A tyrosine in a loop offers both an aromatic face and a hydroxyl at an acid-rich site on our target, the nitrate reductase molybdenum cofactor assembly chaperone from Terriglobia.

Target sequence: MYQHLASLVSYPDPGLFLALEHCIQALAPEVPEAATLLEHFREVAGELGQDALEEAYIQMFEMQAETALYIGHQLFGEDWRRGTFMACLKERYQECGFSCGAELPDHASVILRFLEVEQPGPEKEELIGDCIVPALHKVLRAIEGKKTPYGNVLRALLLYLGAGCDGGTETEDLSCRPSSLSLFPILP

Starting 67-residue minibinder: GNIRLFVILEKLFRAMKHFLRRRRRRQRRRRENDDDDDYYDDDDEEFREAEEIIEFIKELLEILIDV

Computed backbone of the complex, before any changes:
């Protein structure tokens, strides 16, 4: 699920609509409100066409710092703590054999792809609840009052993240909880 | 680390990606409106060179993070 959601917050390519259809179908039974939001996005994106959608992505997410999809920037601004956050992410990516590809480690699309492979546990919950969710709320607030099709994408993503994991995991004995080091020591 | 250098390089990284994406869109529109044009080879090489520059900037940013 996270892999397809990551495509929705990536620079849109022609494969976007396939990923979008997968998201809508997967969300409909679990988070129907989110599926409805993505259906609306599908309509608007289809009417715009590929070139206009790409321009909308650039204008919203790559031309304005307040709406940028770099999670570390939304948490810390122009502060060295963003660098520390990115270094921590890179270490966790390496431990899982995960590559961030062509983007920087703290881009929302990269973190979402990582959530697909990261093991359930307190570090994953901290990354979602204390990093991604607060940053995306900040972006969504900055989008209010601006014309963009991407508001519904972010709202759907936040609904999914707020509903918790896919509910397929119960954690009774949390023997993998780190007690000393986490991303939390660098958060505000 | 050097926060000023990091900010400059991050802005350059994003600007280069933006330029490349707009250049690719213009090339795609010309192909749709133009039947046959041999600009194809020169454009492909320019895009590869720009991508290499972007990757180099990304490597510099990652070095600054580790320091």
């Amino acid at each position: 699920m996270y892999q397809h959601l990551a495509s929705l917050v990536s620079y849109p390519d022609p494969g976007l609509f396939l990923a979008l259809e997968h998201c809508i179908q997967a969300l409909a039974p679990e988070v129907p409100e989110a599926a409805t939001l993505l259906e609306h996005f599908r309509e608007v994106a289809g009417e715009l066409g590929q070139d206009a959608l790409e321009e909308a992505y650039i204008q919203m997410f790559e031309m304005q710092a307040e709406t940028a999809l770099y999670i570390g920037h939304q948490l810390f601004g122009e502060d060295w703590r963003r660098g520390t956050f990115m270094a921590c992410l890179k270490e966790r990516y390496q431990e899982c054999g995960f590559s961030c590809g062509a983007e920087l480690p703290d881009h929302a699309s990269v973190i979402l792809r990582f959530l697909e492979v990261e093991q359930p546990g307190p570090e994953k919950e901290e990354l979602i609840g204390d990093c991604i969710v607060p940053a995306l709320h900040k972006v969504l607030r900055a989008i209010e009052g601006k014309k963009t099709p991407y508001g519904n994408v972010l709202r759907a993503l936040l609904l999914y993240l707020g509903a918790g994991c896919d509910g397929g995991t119960e954690t009774e004995d949390l023997s993998c909880r780190p007690s000393s080091l986490s991303l939390f020591p660098i958060l505000p | 680390g050097n926060i000023r250098l990091f900010v400059i390089l991050e802005k350059l990284f994003r600007a280069m990606k933006h330029f490349l994406r707009r250049r690719r869109r213009r090339q795609r529109r010309r192909r749709e409106n133009d039947d046959d044009d041999d600009y194809y080879d020169d454009d492909d090489e320019e895009f590869r060179e720009a991508e290499e520059i972007i990757e180099f900037i990304k490597e510099l940013l990652e070095i600054l993070i580790d320091v």

All structures and binding effects here are predicted by computation, not measured. Every edit is to the binder, and each variant is compared with the parent sequence, the best design so far.

## E10M/K58Y

Is E10M/K58Y likely to make the binder stickier?

Prediction: No, likely far less sticky. In the binder's first helix, Glu10 forms a salt bridge with target Arg82; in its second, Lys58 hydrogen-bonds to the backbone of target Gly101. Methionine cannot pair charges, and tyrosine may crowd the loop, but no reliable placement emerges to check either idea.

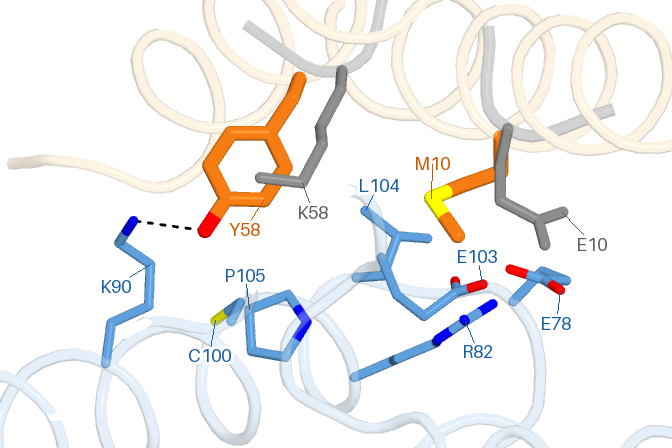
K58Y and E10M near target Arg82, Glu103 and Leu104, with old side chains gray, new ones orange and target residues blue. Only one of the repeated predictions is pictured each time, with dashes for its possible hydrogen bonds; the discussion ignores those that don't recur across predictions.

## K11E/K58E

Is K11E/K58E expected to bind worse than the parent sequence?

Prediction: Yes, worse. Binder Lys11 grazes target Glu78, and binder Lys58 rests against target Glu103. The variant's position is uncertain, but both edits plausibly set acid against acid.

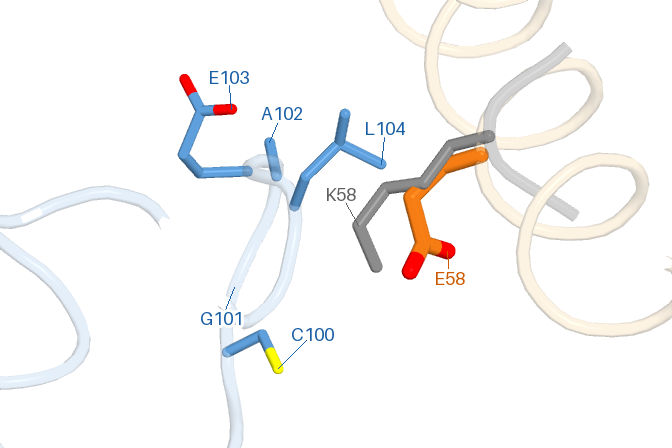
K58E beside target Gly101, Ala102 and Glu103.

## R29K/I65V

Which tag suits R29K/I65V: better, worse or tie?

Prediction: Tie. Binder position 29 gives up its salt bridge with target Asp51. Binder Val65 keeps target Met86 and trades Ala87 for Gly83, so a smaller hydrophobic side chain seems adequate.

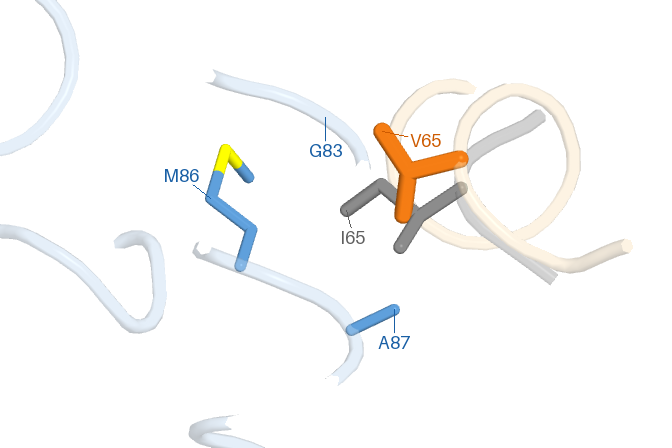
I65V with target Gly83, Met86 and Ala87.

## R21K/R29F

Does R21K/R29F leave the target more firmly bound in the model?

Prediction: No, about as firmly. Binder Lys21 preserves arginine's contact with target Tyr11 and salt bridge with target Glu62. Binder Phe29 finds no lasting partner, again suggesting that the bridge to target Asp51 is dispensable.

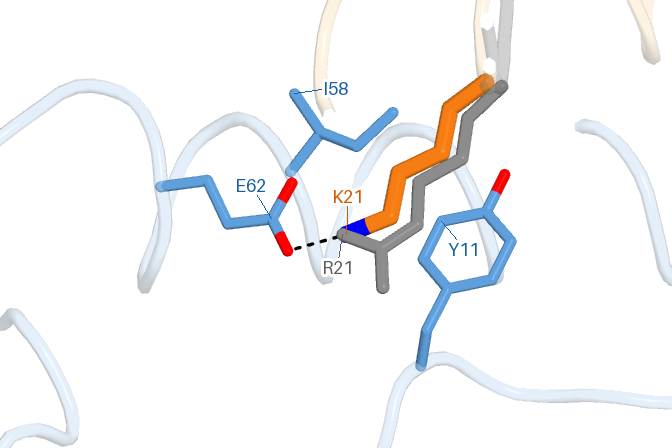
R21K with target Tyr11, Ile58 and Glu62.

## F13Y/R28H

Is F13Y/R28H worth synthesizing for tighter binding?

Prediction: No, it probably binds worse. Binder Phe13 lies against target Leu104, and binder Arg28 pairs with target Asp51 and Glu54. With no dependable structure, either the added hydroxyl or the lost charge could be responsible.

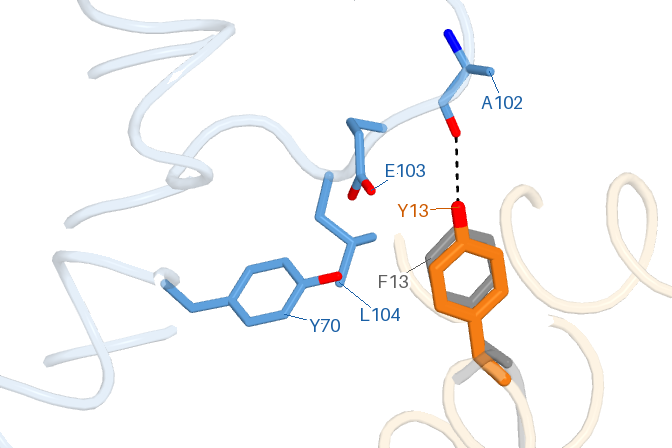
F13Y near target Tyr70, Glu103 and Leu104.

## R22K/R29D

Is R22K/R29D likely to make the binder stickier?

Prediction: No, likely unchanged. Binder position 22 loses its salt bridge with target Glu55, and binder Asp29 brings a like charge near target Asp51. The contacts do not explain why this costs so little.

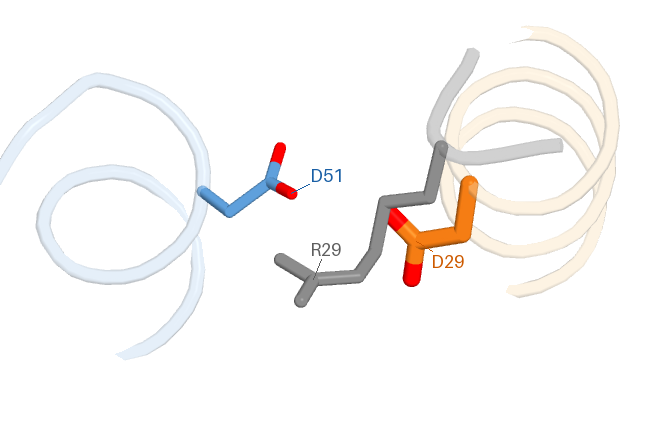
R29D beside target Asp51.

## R21K/E62K

Is R21K/E62K expected to bind worse than the parent sequence?

Prediction: Yes, worse, with no settled placement. R21K was tolerated earlier, so suspicion falls on E62K. The binder's Glu62 skims target Lys90, where another lysine could be repelled.

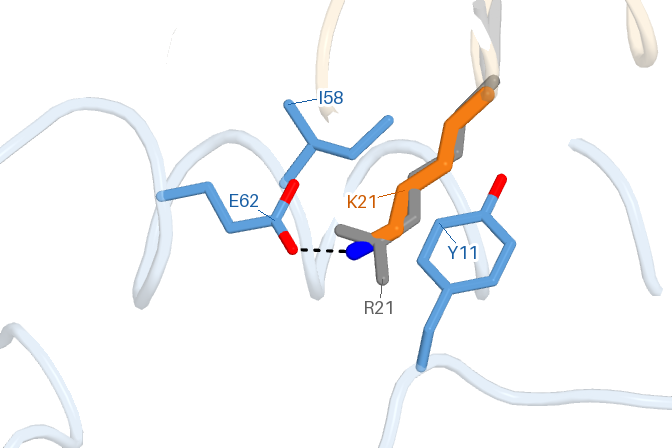
R21K near target Tyr11 and Glu62.

## R21L/R28F

Which tag suits R21L/R28F: better, worse or tie?

Prediction: Tie. Binder Leu21 still touches target Tyr11, but both arginines' salt bridges vanish. Binder Lys17 now pairs with target Glu62, and binder Arg14 hydrogen-bonds to the backbone of target Phe61, perhaps compensating.

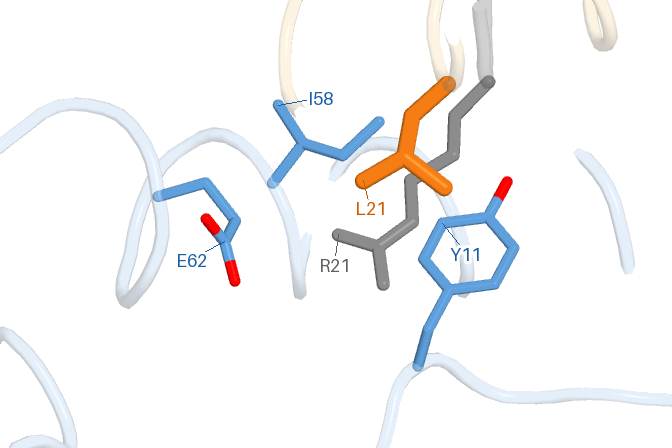
R21L with target Tyr11, Ile58 and Glu62.

## R14S/R25E

Does R14S/R25E leave the target more firmly bound in the model?

Prediction: No, less firmly. Binder Arg14 leans on target Tyr70, and binder Arg25 pairs with target Glu55. The new arrangement is unresolved, though serine may fall short and glutamate would face a cluster of acids.

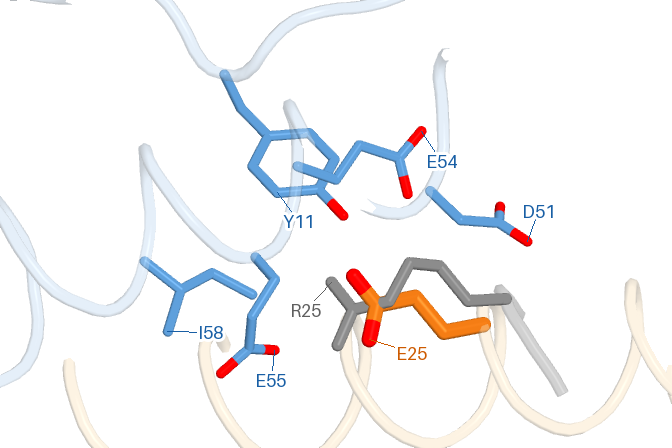
R25E near target Asp51, Glu54 and Glu55.

## F6H/R22F

Is F6H/R22F worth synthesizing for tighter binding?

Prediction: No, it probably binds worse, and its position is unclear. Binder Phe6 covers target Met86, a job polar histidine may do poorly. Binder Arg22's salt bridge has seemed expendable, although phenylalanine's bulk there could also hurt.

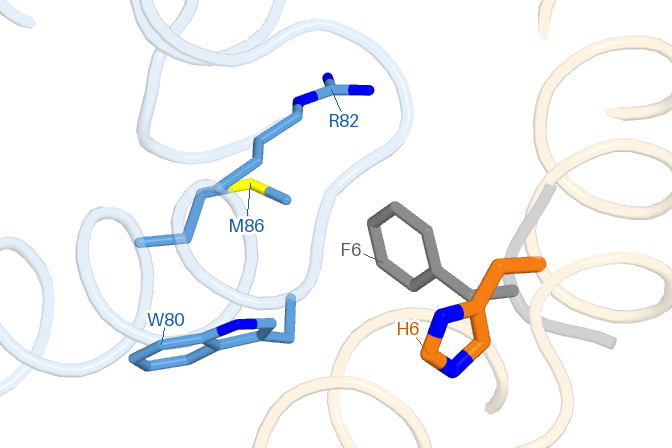
F6H near target Trp80, Arg82 and Met86.

## R21F/L61D

Is R21F/L61D likely to make the binder stickier?

Prediction: No, likely far less sticky, with no credible docking. Binder Leu61 nestles against target Leu104, so aspartate would put charge into a greasy contact. Binder position 21 has tolerated losing its charge, but a ring may fit badly.

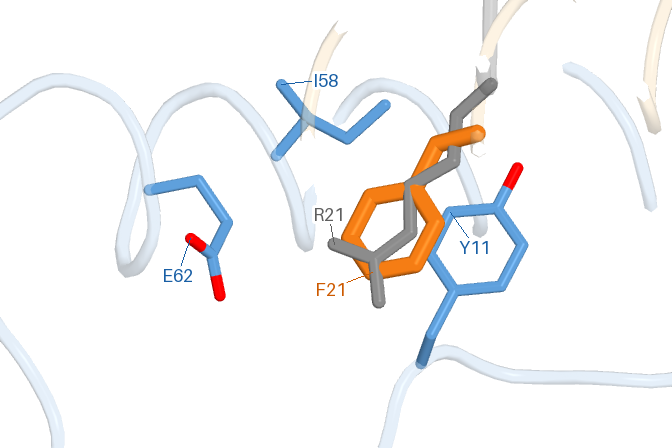
R21F near target Tyr11, Ile58 and Glu62.

## R22K/I65R

Is R22K/I65R expected to bind worse than the parent sequence?

Prediction: Yes, worse, and no clear complex emerges. R22K appeared in a tie, making I65R the likelier cause. Binder Ile65 sits on target Met86 and Ala87, a nonpolar patch near target Lys90 that should suit arginine poorly.

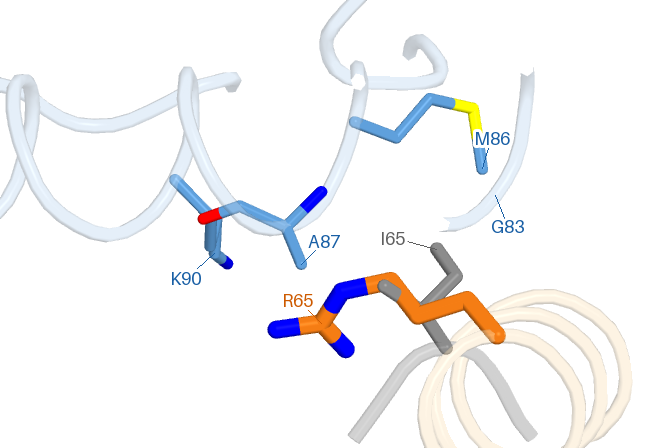
I65R near target Met86, Ala87 and Lys90.

## R22T/K58I

Which tag suits R22T/K58I: better, worse or tie?

Prediction: Tie. Binder Thr22 lets go of target Glu55. Binder Ile58 loses lysine's backbone hydrogen bond but stays against target Ala102 and Glu103, so this position apparently needs no charge.

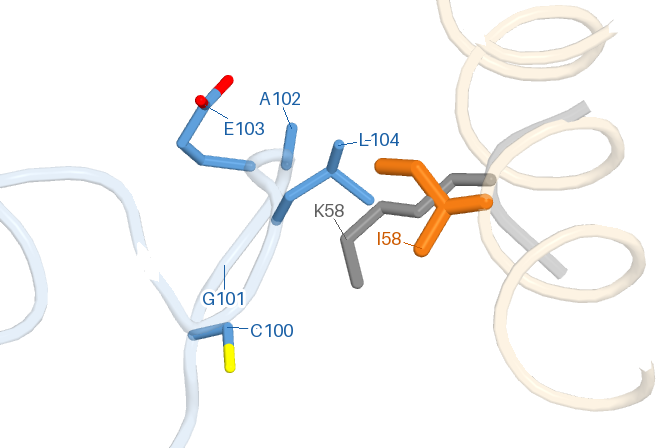
K58I with target Gly101, Ala102 and Glu103.

## R14N/K58L

Does R14N/K58L leave the target more firmly bound in the model?

Prediction: Yes, more firmly. Binder Asn14 hydrogen-bonds to target Tyr70, where arginine only packed. Binder Leu58 gives up the bond to target Gly101 but reaches target Leu104, as binder Glu10 now does, while binder Phe13 withdraws. The amide or the nonpolar contact could explain the gain, and both edits enter the parent sequence.

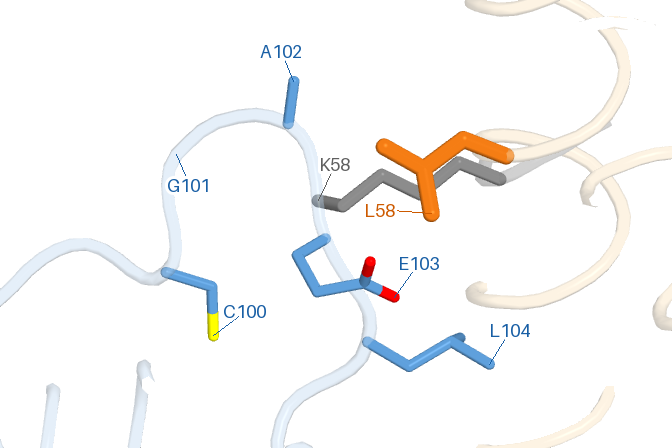
K58L with target Ala102, Glu103 and Leu104.

## K17R/E62D

Is K17R/E62D worth synthesizing for tighter binding?

Prediction: Yes, likely worth it. Binder Arg17 keeps lysine's salt bridge with target Glu103, adds one with target Glu62 and hydrogen-bonds to target Tyr70; its broad charged head can serve several partners. Binder Asp62 turns a glancing contact with target Lys90 into a salt bridge and backbone hydrogen bond. Either edit may help, and both carry forward.

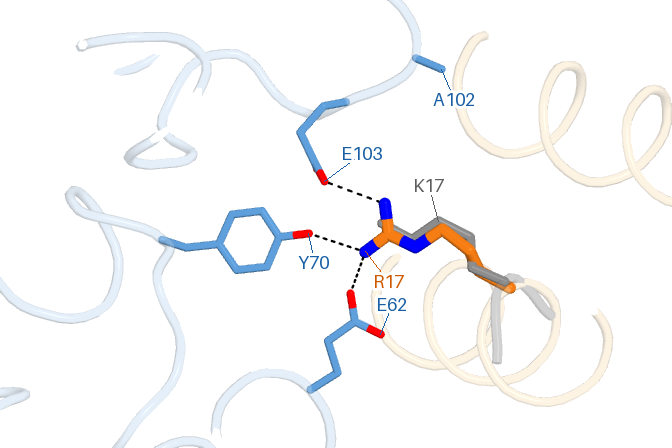
K17R with target Glu62, Tyr70 and Glu103.

## V7N/F13R

Is V7N/F13R likely to make the binder stickier?

Prediction: No, likely far less sticky, with no trustworthy placement. Binder Val7 rests on target Glu78, while binder Phe13 now only brushes target Tyr70, Ala102 and Glu103. These modest contacts hardly explain the drop; losing hydrophobic side chains might unsettle the binder itself.

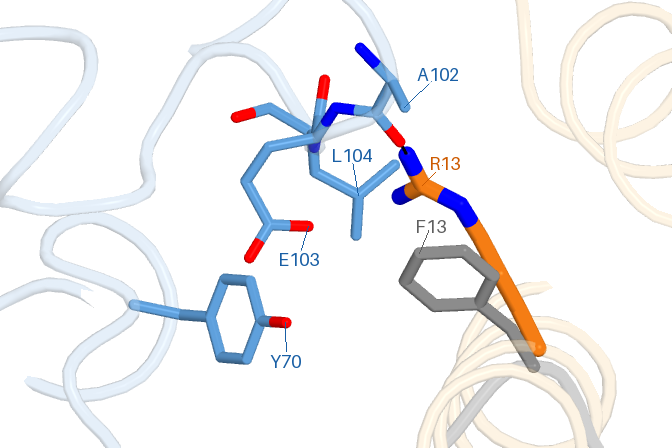
F13R near target Tyr70, Ala102 and Glu103.

## R17E/L58H

Is R17E/L58H expected to bind worse than the parent sequence?

Prediction: Yes, far worse. The variant cannot be placed reliably, but binder Glu17 would confront target Glu62 and Glu103, which arginine bridged. Binder His58 would put a polar ring where leucine meets target Ala102 and Leu104.

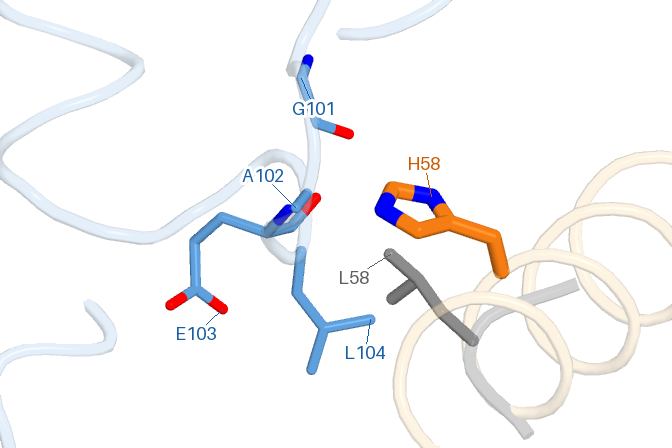
L58H near target Ala102, Glu103 and Leu104, with the variant laid onto the parent sequence's pose.

## H18V/R25L

Which tag suits H18V/R25L: better, worse or tie?

Prediction: Better. Binder Val18 keeps histidine's contact with target Ile58 but leaves target Met63. Binder Leu25 lies along target Asp51 and Glu54, surrendering the salt bridge with target Glu55. Binder Asn14 gains a hydrogen bond to the backbone of target Glu62, so smaller side chains may let the helix seat better, despite binder Glu32 nearing target Asp51. Both edits are kept.

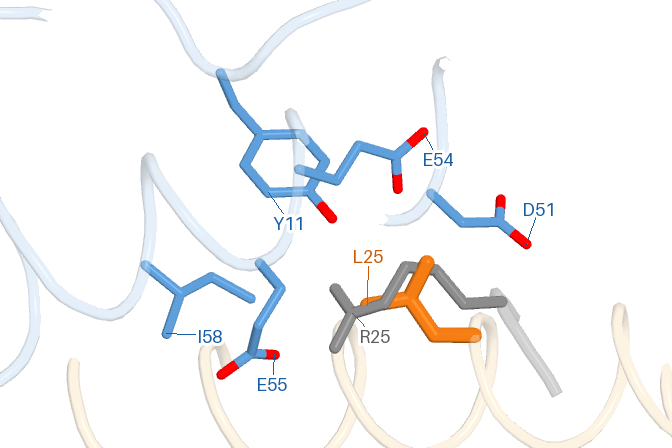
R25L with target Asp51, Glu54 and Glu55.

## What the target wants

The best design carries R14N/K17R/H18V/R25L/K58L/E62D. It is predicted to bind far better than the start, with a confidently modelled interface.

Final sequence: GNIRLFVILEKLFNAMRVFLRRRRLRQRRRRENDDDDDYYDDDDEEFREAEEIIEFILELLDILIDV

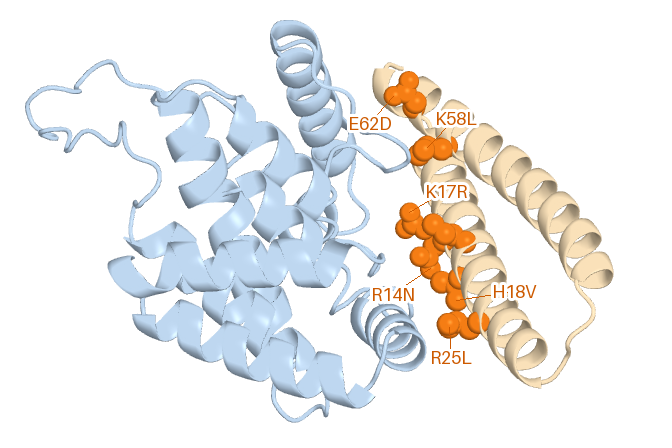
The final complex, with the target pale blue, the binder pale orange and side chains that differ from the start as orange spheres.

Because edits came in pairs, individual preferences remain inferences. On the binder's first helix, the predictions favor arginine at 17 between target Glu62, Tyr70 and Glu103, asparagine at 14 for hydrogen bonding, and aliphatic side chains at 18 and 25. They also favor keeping binder Phe6 on target Met86 and binder Glu10 opposite target Arg82, along with binder Val7 and Phe13.

On the second helix, they favor leucines at 58 and 61 against target Leu104, isoleucine or valine at 65 on target Met86, and aspartate at 62 facing target Lys90.

The salt bridges from binder positions 21, 22, 28 and 29 look negotiable. The predictions argue against acids at binder positions 17, 25 and 58, rings at 58, charge at 61 or 65, and a positive side chain at 62.